A cysteine, the only one in the sequence, sits among leucines and a phenylalanine on a helical surface edged with charged side chains. This is the site on the target, a Tetratrico peptide repeat group 5 domain-containing protein from Kytococcus. Every structure and binding effect described here is computed, and none has been measured.

Target sequence: MEDEISAGWAGVDQADPTATIEYFRAWRDRDPGSGVLTFELASAYDWAGREQEAIPLYEQAIRSGLAADRDRQARIQLGSSLRNVGHPAEAAEVLRGAVADYPDSGAAVCFLALALAELGEGREATGRLITLVTERQVDDDVADYRRPLSAYAQELWAEGG

Starting design, a 63-residue minibinder: SDDDDEDAIVDLFAPVVGYLLDEDGDEEEPKAELERVASKNPKLWFFYQKNKKAIYKILKSVK

Predicted structure:
């Protein structure tokens, strides 16, 4: 299975993603109950910029009960696709769930912040990003100011309303 | 594993946070740094190009 999945992505070209989409469509036709193959087909549509077609496939894959790593990826990618097709409120809802279930996922926080920015919730987006960067200690200078930055982030969320 | 890609995405937001904390910040400084960081690998460059409008909205959202 994993070798066949890698083969589907081999030589993929965003300018002409048809081969990758048809590859995973054919595999999923042979195993339509596979959440993994449904997720890969969704990802192929998403990579092609066909997010409207990817969304129901991501939702189906998630309902099938993906393993944690793929479930995290599917929720993040679903949120990204929802935002790209003009549904940032639904994106934020999905991504809040992903952040709740996968609190160590910095990517989920970043994608949530993007959705919040499109909703005009810039204070929450800002607070979440400052918190993420200070907790990761991405830079030694940031580590030196971690406590004051965390307090500032909390004030932004609490008083942004 | 996609863990390295996710960490790279998080690291891309460091210039955004630096700007948000800088009272005298120039909006163009983080944009230049974002492009420098994003150019480190093709997946990160693709992410940045696809999402830069939303990233720029964050830069403008708090004064």
């Amino acid at each position: 299975m994993e070798d066949e999945i890698s083969a589907g992505w081999a030589g993929v070209d965003q300018a002409d993603p048809t081969a990758t989409i048809e590859y995973f469509r054919a595999w999923r036709d042979r195993d339509p109950g596979s959440g993994v193959l449904t997720f890969e087909l969704a990802s192929a549509y998403d990579w092609a910029g066909r997010e409207q077609e990817a969304i129901p496939l991501y939702e189906q894959a998630i309902r099938s009960g993906l393993a944690a790593d793929r479930d995290r990826q599917a929720r993040i990618q679903l949120g990204s696709s929802l935002r790209n097709v003009g549904h940032p409120a639904e994106a934020a809802e999905v991504l809040r769930g992903a952040v709740a279930d996968y609190p160590d996922s910095g990517a989920a926080v970043c994608f949530l912040a993007l959705a919040l920015a499109e909703l005009g919730e810039g204070r929450e987006a800002t607070g979440r990003l400052i918190t993420l960067v200070t907790e990761r200690q991405v830079d030694d200078d940031v580590a030196d100011y971690r406590r004051p930055l965390s307090a500032y982030a909390q004030e932004l969320w609490a008083e942004g309303g | 594993s996609d863990d390295d890609d996710e960490d790279a995405i998080v690291d891309l937001f460091a210039p955004v946070v630096g700007y948000l904390l800088d009272e005298d910040g120039d909006e163009e400084e983080p944009k230049a740094e974002l492009e420098r960081v994003a150019s480190k690998n093709p997946k990160l460059w693709f992410f940045y190009q696809k999402n830069k409008k939303a990233i720029y909205k964050i830069l403008k959202s708090v004064k």

The binder meets the site mainly through its first and third helices. Every change is made in the binder, and each candidate is compared with its parent, the best design up to that point.

Glu6 to Gly with Val17 to Ala is a predicted loss for binding. In the parent, these first-helix residues form a salt bridge with target Arg72 and rest against target Leu129, Ile130 and Val133, respectively. The candidate has no reliable pose, but removing both a charge and hydrophobic bulk could explain the loss.

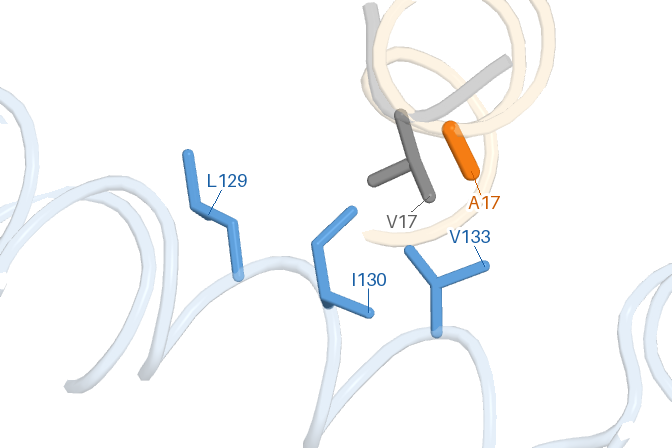
Val17 to Ala near target Leu129, Ile130 and Val133, with the old side chain gray, the new one orange and target residues blue. Each close-up shows one of several predicted models, with close polar atoms joined by dashes; a bond that most other predictions lack is treated as absent in the text.

Basically, Ile9 to Asn with Phe46 to Glu pushes predicted binding far downward. Ile9 lies against target Phe111, and Phe46, in the third helix, against target Gln14. Polar replacements probably weaken this packing, though the model cannot place the candidate with confidence.

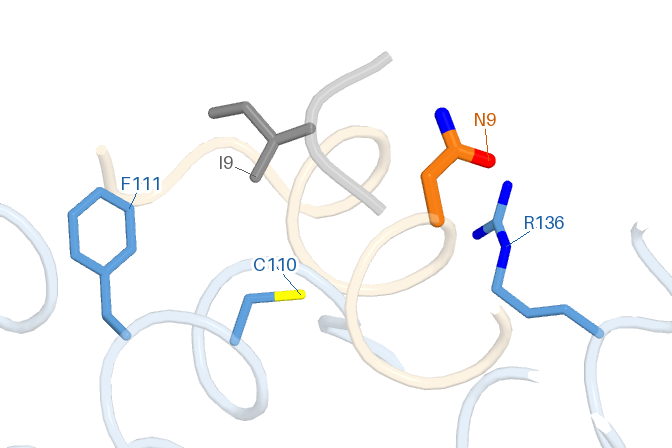
Ile9 to Asn, overlaid on the parent's pose, near target Cys110, Phe111 and Arg136.

Once Phe13 to Glu, Leu21 to Ile and Ser61 to Lys are introduced, the modelled interaction weakens sharply. The parent's Phe13 nestles among target Cys110, Leu114 and Leu129, Leu21 meets target Leu149 and Tyr152, and Ser61 meets target Gly122. No dependable pose emerges. A carboxylate in the ring's oily pocket is one plausible cause.

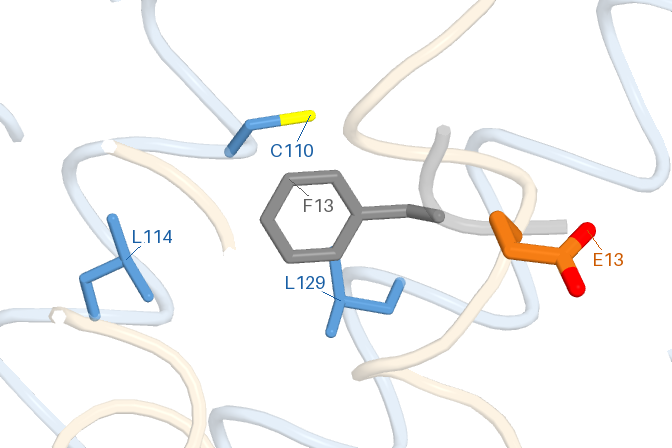
Phe13 to Glu, overlaid on the parent's pose, near target Cys110, Leu114 and Leu129.

The computed effect of Glu33 to His on binding is detrimental. Neither side chain makes a steady target contact from this second-helix position. Binder Phe46 loses touch with target Gln14, but the contacts offer no clear explanation.

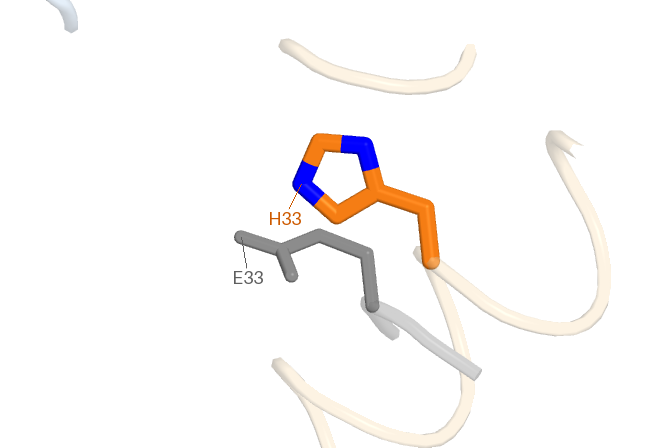
Glu33 to His, with no target residue close enough to draw.

Asp7 to Glu with Ala54 to Leu is a large predicted loss. Asp7 pairs with target Arg136, while Ala54 fits against target Leu114 and Glu118. Glutamate keeps the charge, so crowding by leucine is a reasonable suspicion, but there is no trustworthy pose to check it against.

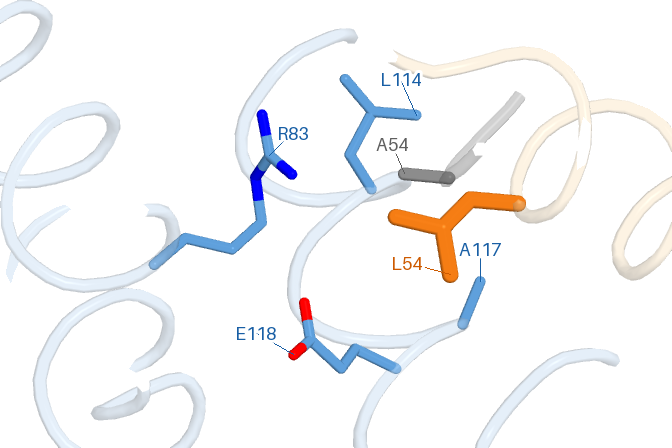
Ala54 to Leu near target Arg83, Leu114, Ala117 and Glu118.

Glu6 to Asp with Pro30 to Val pushes computed binding upward. The shorter acid keeps the bridge to target Arg72 and the contact with target Ala107, although binder Asp3 loses its own bridge to that arginine. Position 30 has no steady target contact either way. Removing proline may steady the second helix, but the two effects cannot be separated. Both changes enter the parent.

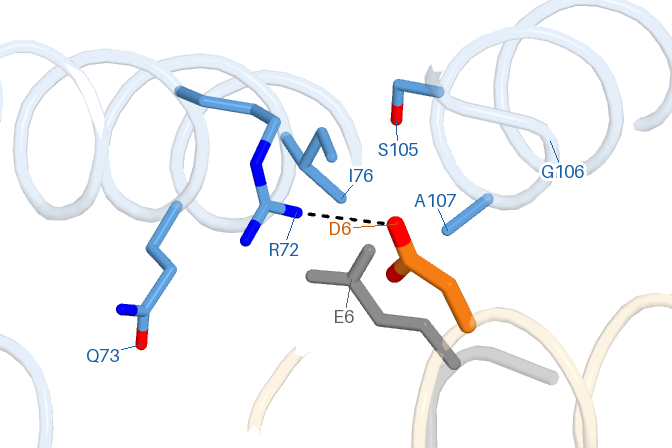
Glu6 to Asp near target Arg72, Ser105, Gly106 and Ala107.

With Leu21 to Phe and Lys50 to Arg introduced, the predicted interaction weakens. Phe21 retains target Leu149 and Tyr152 but gives up the leucine's contact with target Ile130. Arg50 keeps the salt bridges to target Asp46 and Glu51 and adds a hydrogen bond to the Asp46 backbone. The flat ring may fit its niche less well than a branched chain.

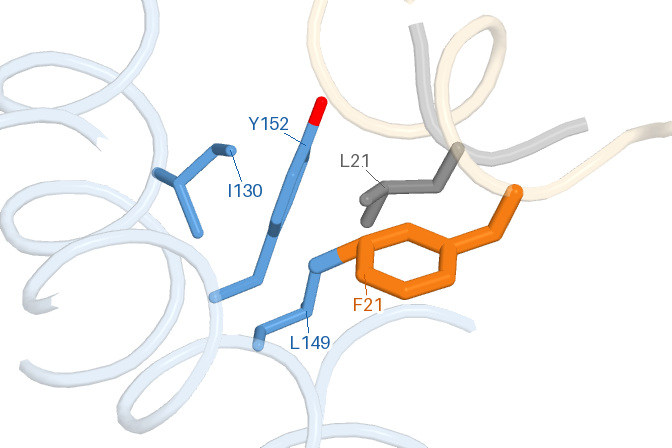
Leu21 to Phe near target Ile130, Leu149 and Tyr152.

The modelled effect of Leu21 to Phe, Lys50 to Arg and Val62 to Leu is strongly detrimental. Leu62, near the binder's end, touches target Thr126 as valine does. However, Phe21 now reaches only target Leu149, Arg50 bridges only to target Glu51, and binder Ser61 leaves target Gly122. Leu62 alone distinguishes this candidate from the previous one, so its extra length may disturb the fit in this combination.

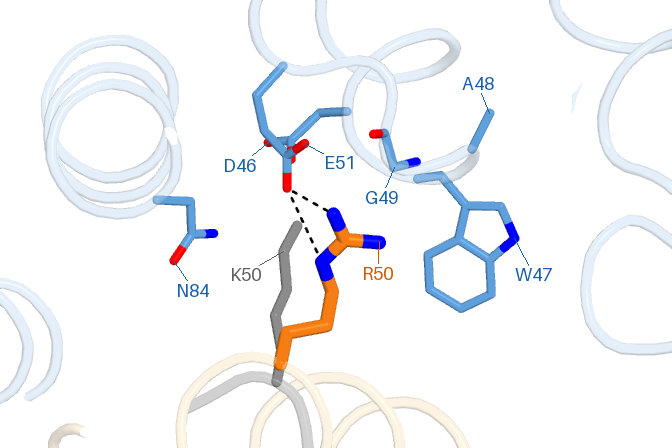
Lys50 to Arg near target Asp46, Trp47, Glu51 and Asn84.

Ile9 to Lys with Val17 to Phe is a major loss for predicted binding. In this parent, Ile9 leans on target Ala107 and Cys110, and Val17 on target Leu129, Ile130 and Val133. The candidate's placement is uncertain. A charge on the first patch and a bulky ring in the second could each be to blame.

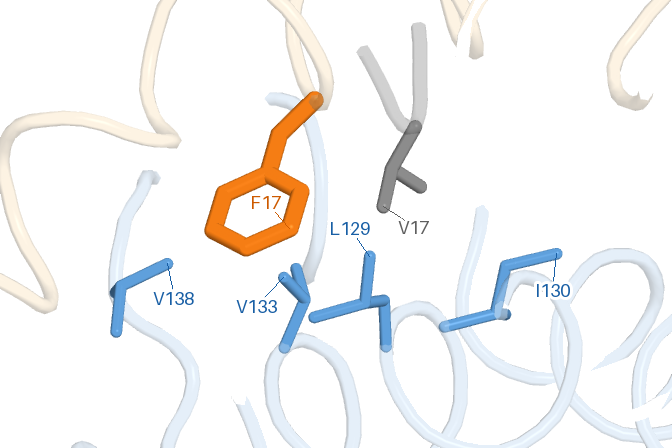
Val17 to Phe near target Leu129, Ile130, Val133 and Val138.

Basically, Phe46 to His moves predicted binding upward. The phenylalanine only grazes target Trp47, whereas histidine sits against it and hydrogen-bonds to its backbone. New hydrogen bonds also join binder Asp6 to target Ser105, and binder Lys50 to the backbone of target Asp46. A ring that carries polar nitrogens seems well suited to this edge of the site. His46 is carried forward.

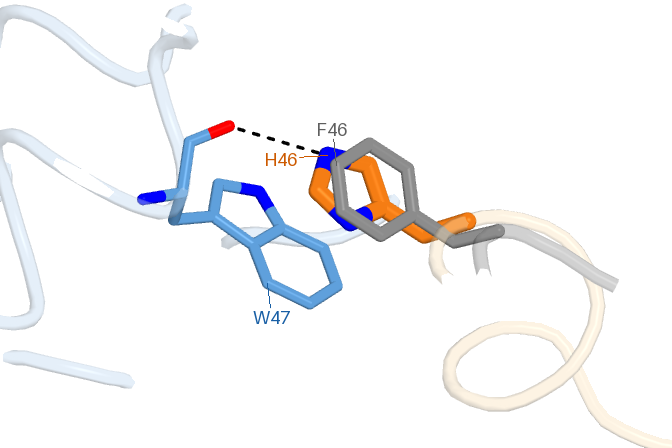
Phe46 to His beside target Trp47.

Once Val10 to Ile, Leu21 to Glu and Phe47 to Met are introduced, the computed interaction weakens greatly. Ile10 keeps target Gly106 and gains Ala107 but loses Leu132 and Arg136. Glu21 abandons the leucine's hydrophobic niche, while Met47 preserves the third helix's contact with target Phe111. The pose shifts, and binder Asp6 loses its bonds to target Ser105 and Gly106, suggesting that the first helix no longer seats as before.

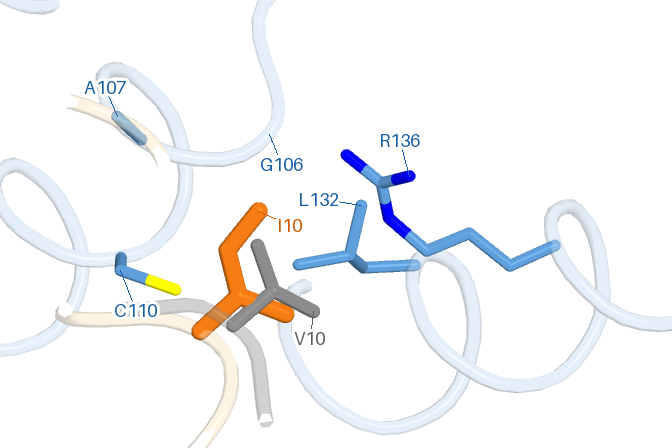
Val10 to Ile near target Gly106, Ala107, Cys110, Leu132 and Arg136.

The predicted effect of Asp2 to Asn, Val10 to Asp and Pro42 to Asn is severely detrimental. Asp2 only brushes target Asp69 and Gln73, and Pro42 rests on target Asp13. Val10 is enclosed by target Gly106, Leu132 and Arg136, where an acid would probably be costly to bury despite the arginine. The model finds no convincing pose.

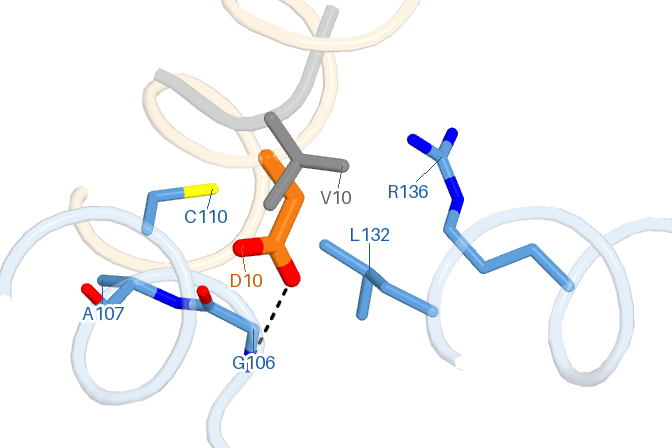
Val10 to Asp near target Gly106, Ala107, Cys110, Leu132 and Arg136.

Phe13 to Glu, Lys50 to Met and Val62 to Ala together are a heavy predicted loss. They put a charge in the pocket by target Leu114, remove the positive partner of target Asp46 and Glu51, and trim the side chain facing target Thr126. Any of these could contribute, and the pose is unresolved.

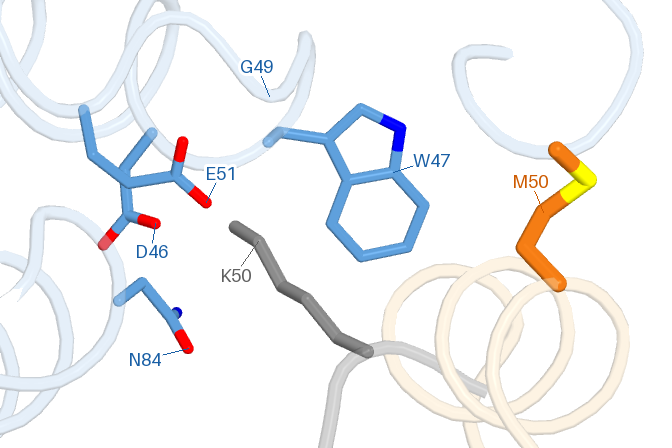
Lys50 to Met, overlaid on the parent's pose, near target Asp46, Glu51 and Asn84.

His46 to Lys pushes modelled binding downward. Lysine keeps the hydrogen bond to the backbone of target Trp47 but loses the packing against that residue, and binder Asp6 lets go of target Ser105 and Gly106. Since phenylalanine is also predicted to do less well than histidine, the position appears to reward a ring and a hydrogen bond together.

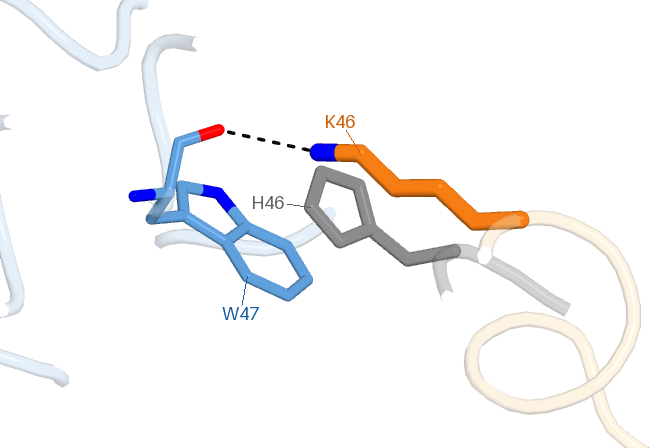
His46 to Lys beside target Trp47.

Once Asp6 to Glu, Glu33 to His and Ala54 to Gly are introduced, the predicted interaction strengthens. Glu6 holds target Arg72 and Ala107 without the aspartate's hydrogen bonds, and Gly54 keeps only a faint contact with target Leu114. His33 now bonds to the backbone of target Val142 and lies against target Tyr145. Binder Val10 gains target Ala107 and Cys110 as Ile9 loses them, and binder Asp11 bridges to target Arg136. His33 alone was a predicted loss in the starting design, so any benefit from it seems to depend on its surroundings. All three changes pass into the parent.

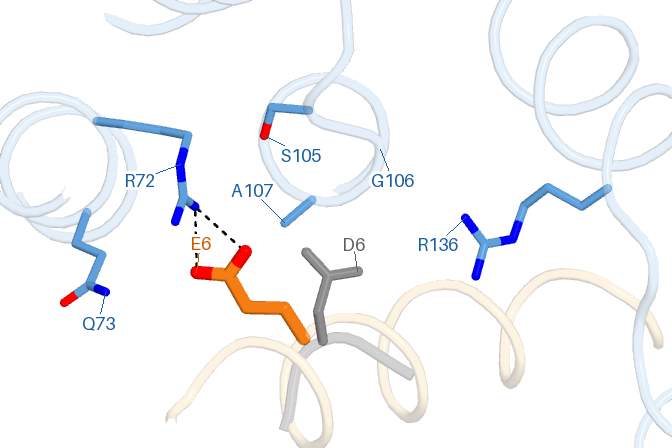
Asp6 to Glu near target Arg72, Ser105, Gly106 and Ala107.

The computed effect of Phe13 to Leu, Asn51 to Gly and Lys57 to Arg is highly detrimental. The parent's Asn51 hydrogen-bonds to target Arg83 and touches Leu114, while Lys57 lies along target Ala117 and Glu118. No firm pose results. Leucine may underfill the Phe13 pocket, and glycine both removes the bonding side chain and tends to loosen a helix.

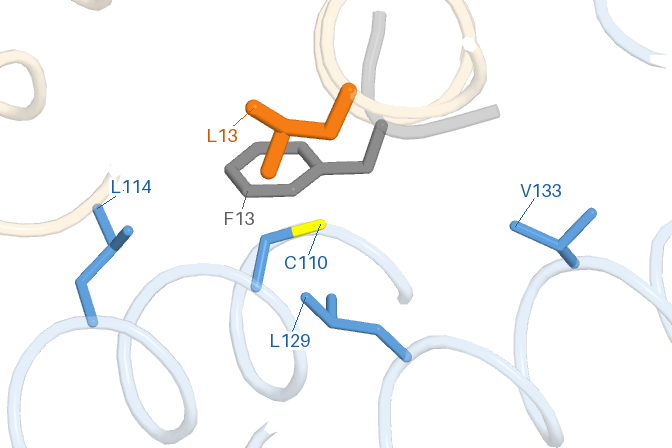
Phe13 to Leu near target Cys110, Leu114, Leu129 and Val133.

Leu21 to His with Val37 to Thr is a large loss for modelled binding. His21 trades target Ile130 and Tyr152 for Leu149, and Thr37, in the second helix, drops the valine's contact with target Val142. The bridge from binder Asp11 to target Arg136 also goes. Both changes add polarity where nonpolar contact probably serves better.

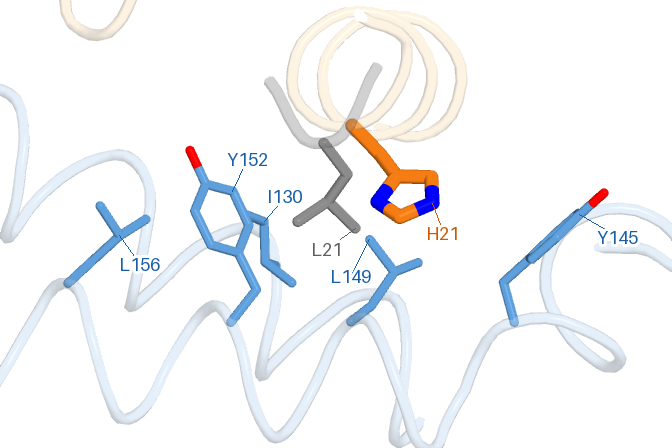
Leu21 to His near target Ile130, Tyr145, Leu149, Tyr152 and Leu156.

Basically, Asp7 to Asn, Tyr19 to Gln and Glu23 to Arg drive predicted binding steeply downward. Asn7 reduces the salt bridge with target Arg136 to a hydrogen bond, and Gln19 loses the tyrosine's contact with target Tyr145. Arg23, in a loop, removes a like charge from beside target Glu159 but finds no steady partner. The lost charge pair and aromatic contact likely outweigh that relief.

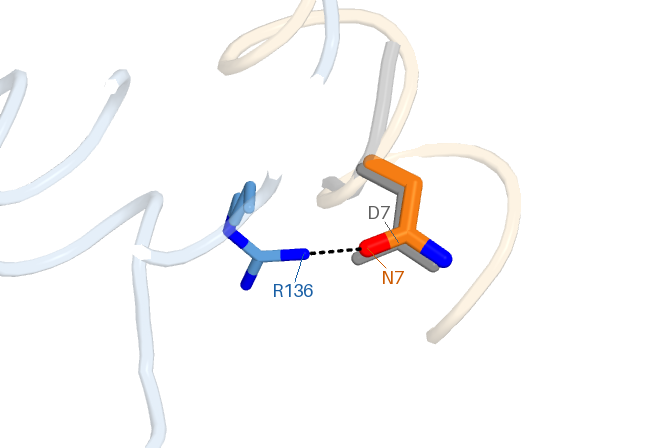
Asp7 to Asn beside target Arg136.

With Gly18 to Met, Ile55 to Met and Lys57 to Leu in place, the computed interaction weakens. Gly18 skims target Tyr145, Leu149 and Tyr152, whereas Met18 just reaches target Val133. Met55 remains marginal to target Leu114, and Leu57 keeps target Ala117 and Glu118. Binder Asp11 and Ala14 both leave target Val138, perhaps because the bulk at position 18 nudges the first helix.

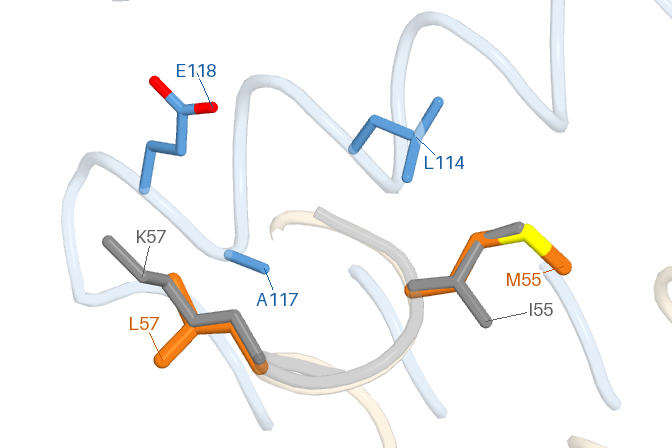
Lys57 to Leu and Ile55 to Met near target Leu114, Ala117 and Glu118.

The best design overall carries Pro30 to Val, Glu33 to His, Phe46 to His and Ala54 to Gly, with position 6 back at glutamate. It is predicted to bind far better than the start, through a confidently modelled interface.

Final sequence: SDDDDEDAIVDLFAPVVGYLLDEDGDEEEVKAHLERVASKNPKLWHFYQKNKKGIYKILKSVK

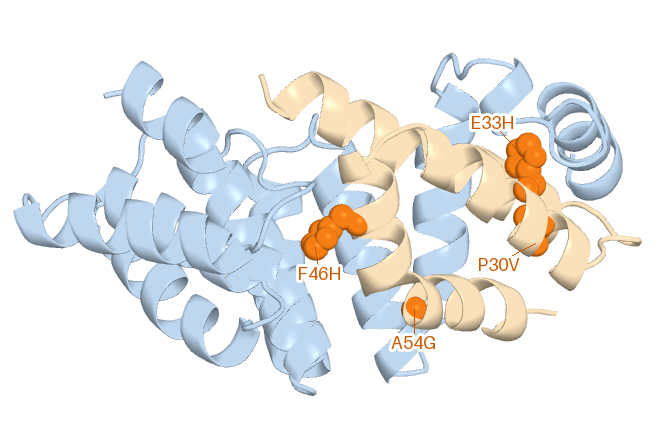
The final complex, with the target pale blue, the binder pale orange and side chains that differ from the start as orange spheres.

For this target, the predictions favor a closely fitted hydrophobic center. Binder Val10, Phe13, Val17 and Leu21 follow the surface from target Cys110 through Leu129 and Ile130 to Tyr152, while binder Phe47 and Ile58 cover target Phe111 and Leu114. Around this, they favor acids at binder positions 6, 7 and 11 facing target Arg72 and Arg136, Lys50 facing target Asp46 and Glu51, and Asn51 bonding to target Arg83. Position 54 stays small, and binder Tyr19, Val30, His33 and Val37 gather around target Val142 and Tyr145.

The clearest single preference is histidine at binder position 46, which both touches and hydrogen-bonds to target Trp47. The predictions discourage polar or charged residues in the hydrophobic center, resizing its side chains, and neutralizing the salt bridges, although most of that evidence comes from changes made in combination.